Engineer: The target is a type II toxin-antitoxin system RelE/ParE family toxin from Actinomycetes: MTERARIHRQWRWWSAPKTGRRIAREEFEALPLHGRAALAEAIHRWTKGQALPHEVKALADSGGLFELRVQVGHDPFRAVFFKDTTVHSVCVLAVYMNQQKLPKADKDLAIRRMRQWKGAGR

The starting nanobody, numbered sequentially, is: QVQLVESGGGLVQAGGSLRLSCAVSGRTLFIAKLGWFRQAPGKEREFVAGIVWSSGTTYVADSAKGRFTISRDNAKNSVYLQMDSLKPEDTALYYCAASQRYPGLGSFRPSEFDYWGQGTQVTVSS

Predicted complex (target, then binder):
Amino acid sequence: MTERARIHRQWRWWSAPKTGRRIAREEFEALPLHGRAALAEAIHRWTKGQALPHEVKALADSGGLFELRVQVGHDPFRAVFFKDTTVHSVCVLAVYMNQQKLPKADKDLAIRRMRQWKGAGR
Amino acid sequence: QVQLVESGGGLVQAGGSLRLSCAVSGRTLFIAKLGWFRQAPGKEREFVAGIVWSSGTTYVADSAKGRFTISRDNAKNSVYLQMDSLKPEDTALYYCAASQRYPGLGSFRPSEFDYWGQGTQVTVSS
């Protein structure tokens, strides 16, 4: 990697349209500390263009969502986001999972939040 | 994995107060939210009050606003429902429930909760 290839992204948290509350940040902050810490490190790597192998995966049939993926012991955690611009990544939810695949209900919620963000002209 | 034990139910006259407790044990690290629900005979289980485990943010059903307060202690592992200005319509079996679902922390549908206590009876006489 060269100096010219360095990426600089900004992480944003999805906010509720009516209230402006950063709901996705509240969900992230509610996670157990070990998962929150591991996701925070992965978010930082993403913003610097230094995501680890397999850390980021496109979420199939979502219209542009990605998962930031961490595993702490047997505990899988995800932050789901989209690339709003080349600089801004918007996190639409953060989860603890008791399985390896994002539940359909969470995927549907993520898609709805992405559409709400885009519809509000942000 | 998570065990919930309610206590503090009983018989009280209308206008009176009760404090319900929910003792939480087991794998408590992964609890996202806890809710109080109630079920009167012949009715569906309904939400009363809820709390986000880590932040302490609370939610109260319209039927209980201004009368019921949910809280937890500083040591965690116990949640309380303070019920004031009780009415005969509050007569029900009250359940404590816990969820590990982190998306939608402000949502308290019964189907989102996997861990339920046995319930404690509240009876409000006129």

Analyst: Every structure and binding effect here is a model's prediction, presumably a reasonable guess, and none is measured.

Engineer: What do R101S and L105A do together in the nanobody's CDR3?

Analyst: Computed binding drops sharply. In the parent, R101 forms a salt bridge with target D106, and L105 rests against target E27. The mutant has no reliable pose. Shortening either side chain could be responsible.

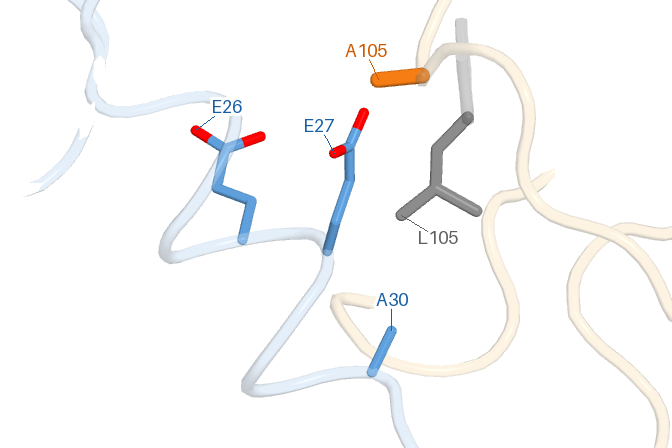
L105A overlaid on the parent's pose near target E26, E27 and A30, with the old side chain gray, the new orange and target residues blue. Only one of the repeated predictions is pictured each time, with dashes for its possible hydrogen bonds; only those that persist from model to model count as bonds in the text.

Engineer: What about L29F and F30P in CDR1?

Analyst: They take computed binding far down. Both original residues touch target P32, and F30 also reaches target H34, D75 and Y96. Proline may distort the loop, but the mutant cannot be placed confidently, and either substitution could matter.

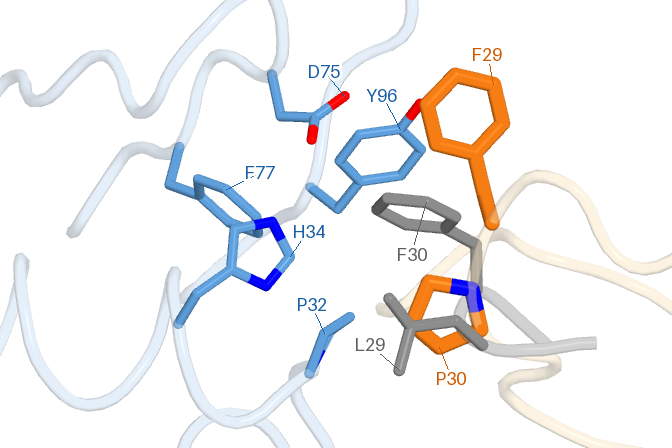
L29F and F30P overlaid on the parent's pose near target P32, H34, D75 and Y96.

Engineer: And L105I?

Analyst: Computed binding holds about level. Isoleucine keeps target E27 and adds E26 and A30, while binder V52 and S54 make new contacts with target A30. Binder F30, however, loses target P32, H34 and D75, perhaps cancelling the gains. Leucine stays.

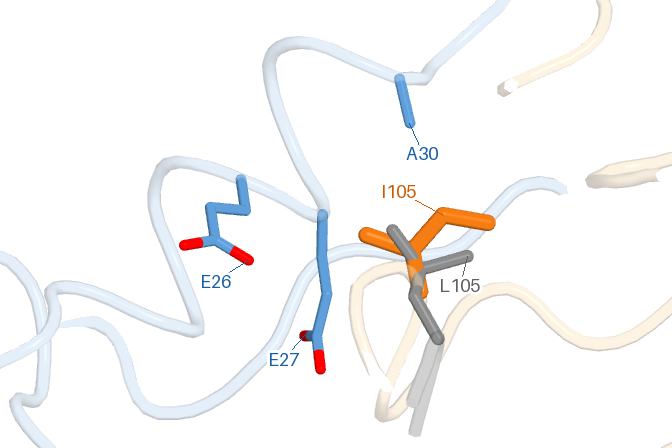
L105I beside target E26, E27 and A30.

Engineer: How do R27W and L29E in CDR1 fare, with Y59V in CDR2?

Analyst: Computed binding falls a long way. In the parent, R27 grazes target D75, L29 meets target P32, and Y59 brushes target R21. Removing a positive charge and adding a negative one near an aspartate may be unfavorable, though no dependable pose confirms it.

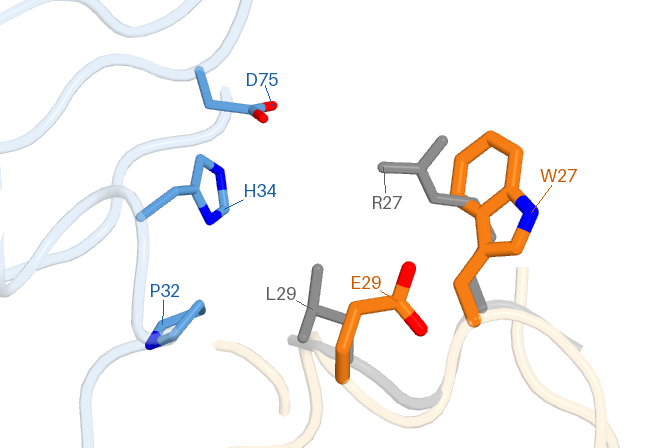
R27W and L29E overlaid on the parent's pose near target P32, H34 and D75.

Engineer: What happens with F30L and P103T?

Analyst: Computed binding goes up, making this mutant the parent. L30 keeps only target P32 and Y96. Proline 103 lay against target L93, V95 and D106; threonine contacts target E27, L93 and L109 and hydrogen-bonds to D106. Binder Q100 also gains target Y96. The hydrogen bond may help, but neither substitution can be credited alone.

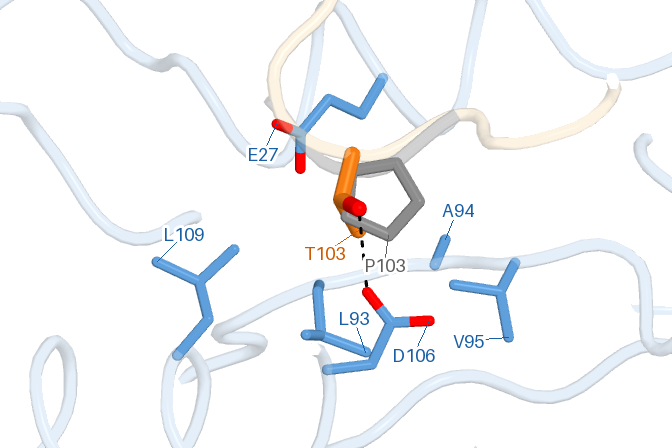
P103T among target E27, L93, V95, D106 and L109.

Engineer: What does Y102K do in CDR3?

Analyst: It sends computed binding steeply down, with no trustworthy pose. The tyrosine sits against target A30, L31, P32 and Y96. That largely nonpolar patch presumably suits a broad ring much better than a flexible, charged chain.

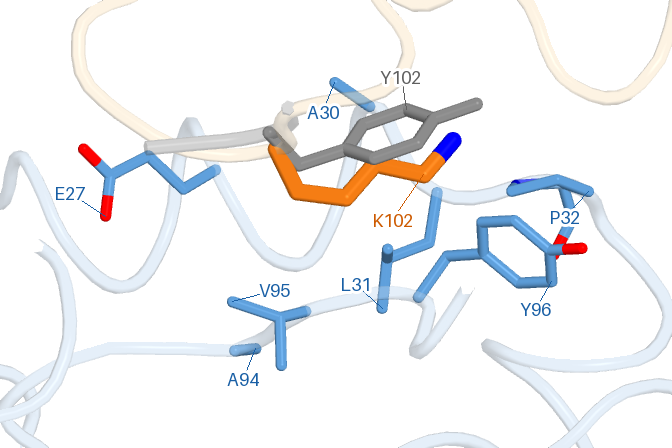
Y102K overlaid on the parent's pose near target A30, L31, P32 and Y96.

Engineer: Suppose Q100, R101 and G104 all become asparagine?

Analyst: Computed binding is much lower. In the parent, Q100 contacts target Y96 and hydrogen-bonds to N98, R101 pairs with target D106, and G104's backbone hydrogen-bonds to target E27. Asparagine shortens the first two and removes arginine's charge, but the mutant's placement is too uncertain to assign blame.

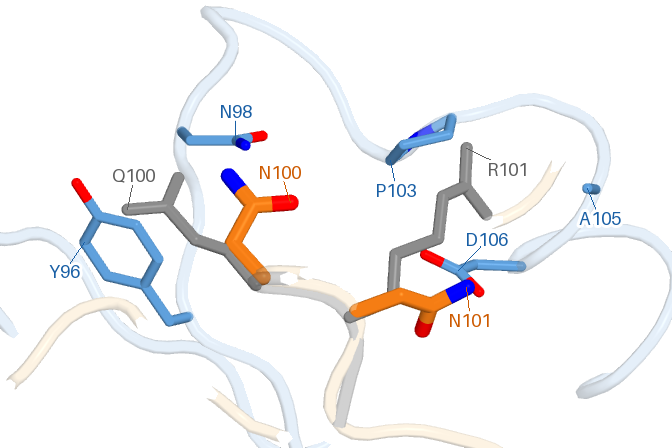
Q100N and R101N overlaid on the parent's pose near target Y96, N98 and D106.

Engineer: And T103K by itself?

Analyst: Computed binding goes down heavily, and no convincing pose emerges. Threonine fits against target L93 and L109 while hydrogen-bonding to D106. Despite the acidic neighbors, lysine is probably too long for a spot that accommodates compact threonine or proline.

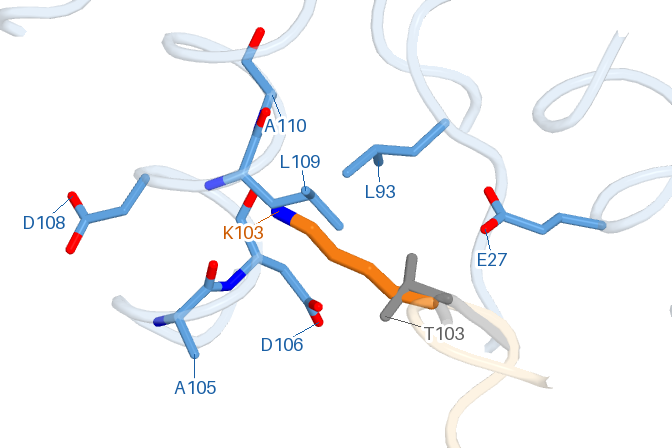
T103K overlaid on the parent's pose near target E27, L93, D106 and L109.

Engineer: How about L29Y?

Analyst: Computed binding rises, and the substitution carries forward. Leucine by now only skims target P32. Tyrosine lies against target H34 and hydrogen-bonds to D75, so its longer reach and polar tip plausibly help in this parent.

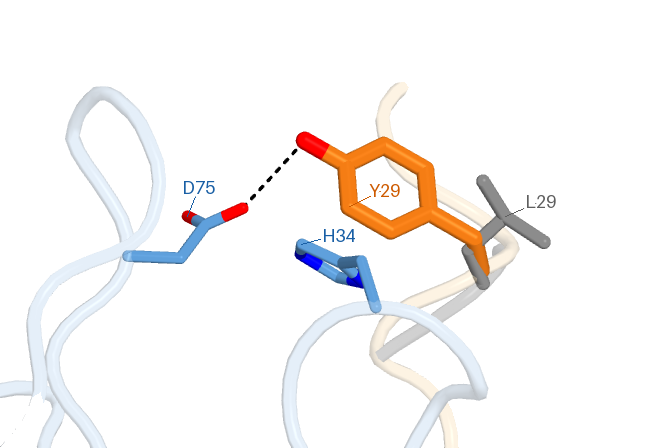
L29Y beside target H34 and D75.

Engineer: What comes of G104R?

Analyst: There is little change in computed binding, so the parent stands. Arginine keeps the backbone hydrogen bond to target E27, adds a salt bridge with D106 and touches L109, while binder T103 loses target E27. Binder R101 already pairs with that aspartate, so a second partner may add little.

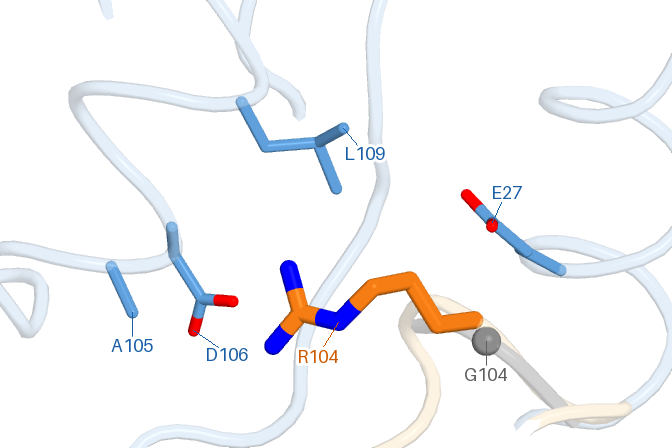
G104R near target E27, D106 and L109.

Engineer: What if G104R comes with T103P and G106Y?

Analyst: Computed binding climbs substantially, and all three enter the parent. Binder G106 had no consistent contact, whereas tyrosine lies against target I23 and E26 and hydrogen-bonds to E26. Proline gives up threonine's hydrogen bond and returns to target L93, V95 and D106. R104 keeps the backbone bond to target E27 and takes over the D106 salt bridge from binder R101, while L105 gains target A30. Since G104R alone changes little, the tyrosine's added surface is a plausible contributor, but proline or the combination could matter too.

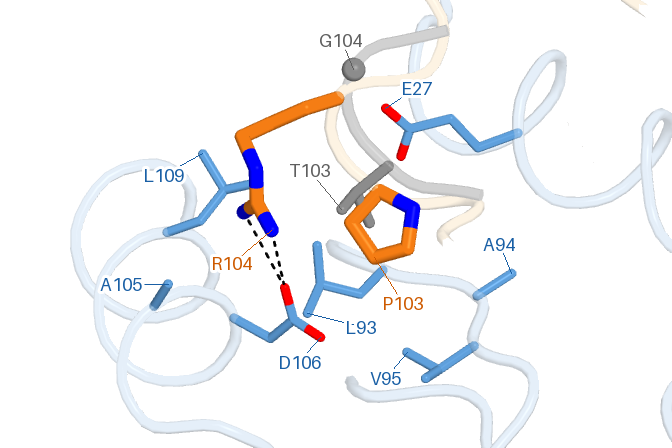
T103P and G104R near target E27, L93, V95, D106 and L109.

Engineer: Where do L30E and P103G lead?

Analyst: To a large fall in computed binding, without a credible pose. In the parent, L30 touches target Y96, and P103 sits on target L93, V95 and D106. Glutamate puts charge at a nonpolar contact, while glycine removes packing and loosens the loop. Either might be costly.

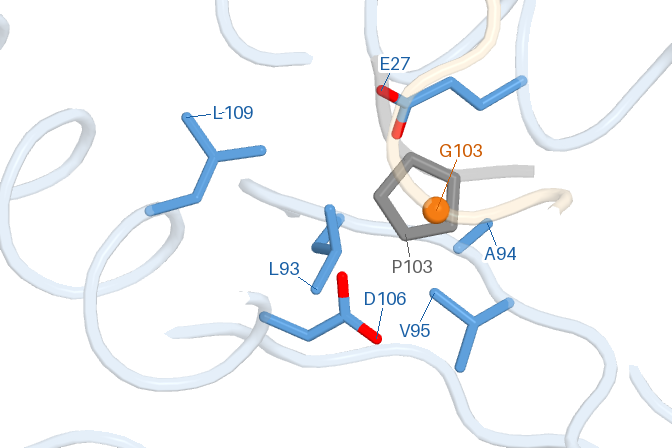
P103G overlaid on the parent's pose near target L93, V95 and D106.

Engineer: And Y29S?

Analyst: Computed binding is essentially unchanged, and tyrosine stays. Serine gives up target H34 and D75 and only grazes P32, but binder L30 regains that proline. Tyrosine's contacts therefore seem dispensable in this parent, perhaps because the remodelled CDR3 carries more of the interface.

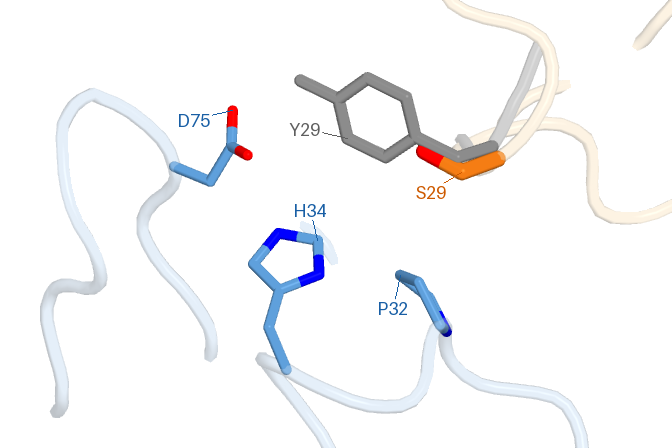
Y29S near target P32, H34 and D75.

Engineer: What about L30W, Q100F and P103F together?

Analyst: Computed binding plunges. The parent's L30 and Q100 both contact target Y96, and P103 nestles against target L93, V95 and D106. Three large rings may crowd these places, though the pose is too doubtful to show which.

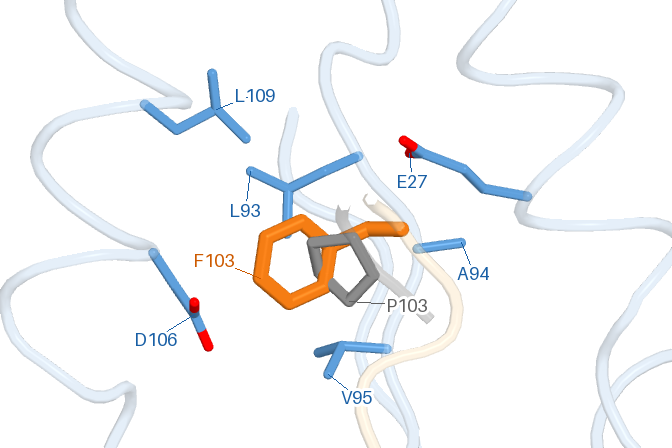
P103F overlaid on the parent's pose near target L93, V95 and D106.

Engineer: What does L34M do in CDR1?

Analyst: Computed binding stays about where it is. Neither side chain makes a lasting target contact, which fits a neutral exchange of nonpolar residues. Leucine is kept.

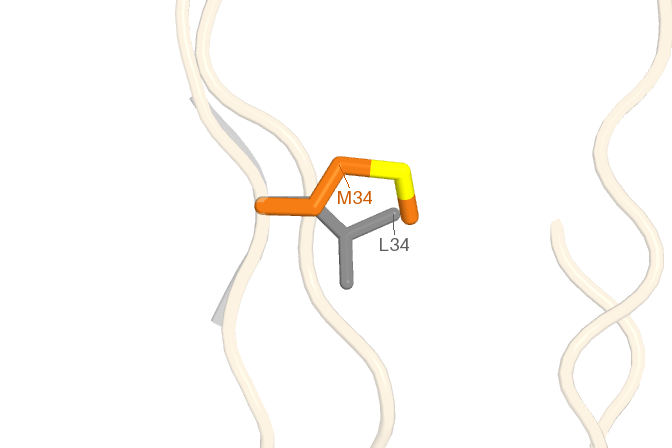
L34M, with no target residue close enough to draw.

Engineer: Which design is best overall?

Analyst: The one carrying L29Y, F30L, G104R and G106Y, with proline restored at 103. Its modelled interface is confident, and its computed binding is far above the start: QVQLVESGGGLVQAGGSLRLSCAVSGRTYLIAKLGWFRQAPGKEREFVAGIVWSSGTTYVADSAKGRFTISRDNAKNSVYLQMDSLKPEDTALYYCAASQRYPRLYSFRPSEFDYWGQGTQVTVSS

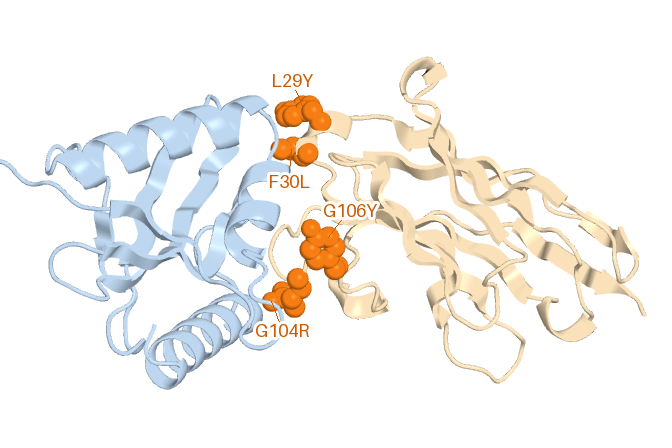
The final complex, with the target pale blue, the binder pale orange and side chains differing from the start as orange spheres.

Engineer: So what does this target want from a binder?

Analyst: The predictions favor an interface carried mainly by CDR3. They favor an aromatic ring at binder 102 over target A30, L31, P32 and Y96, and compact proline or threonine at 103 against target L93. An arginine at 101 or 104 pairs with target D106, while the backbone at 104 hydrogen-bonds to target E27. Leucine or isoleucine suits 105, and the best design extends to target I23 and E26 through tyrosine at 106.

Around that core, binder L30 and Q100 contact target Y96, S54 meets target A30, and R27 forms a salt bridge with target D75. Position 29 accepts tyrosine or serine in the final setting.

The clearest thing to avoid is lysine at 102 or 103. The predictions also disfavor glycine or phenylalanine at 103, glutamate at 29 or 30, proline or tryptophan at 30, and removing the only arginine paired with target D106, though those changes appear only alongside others.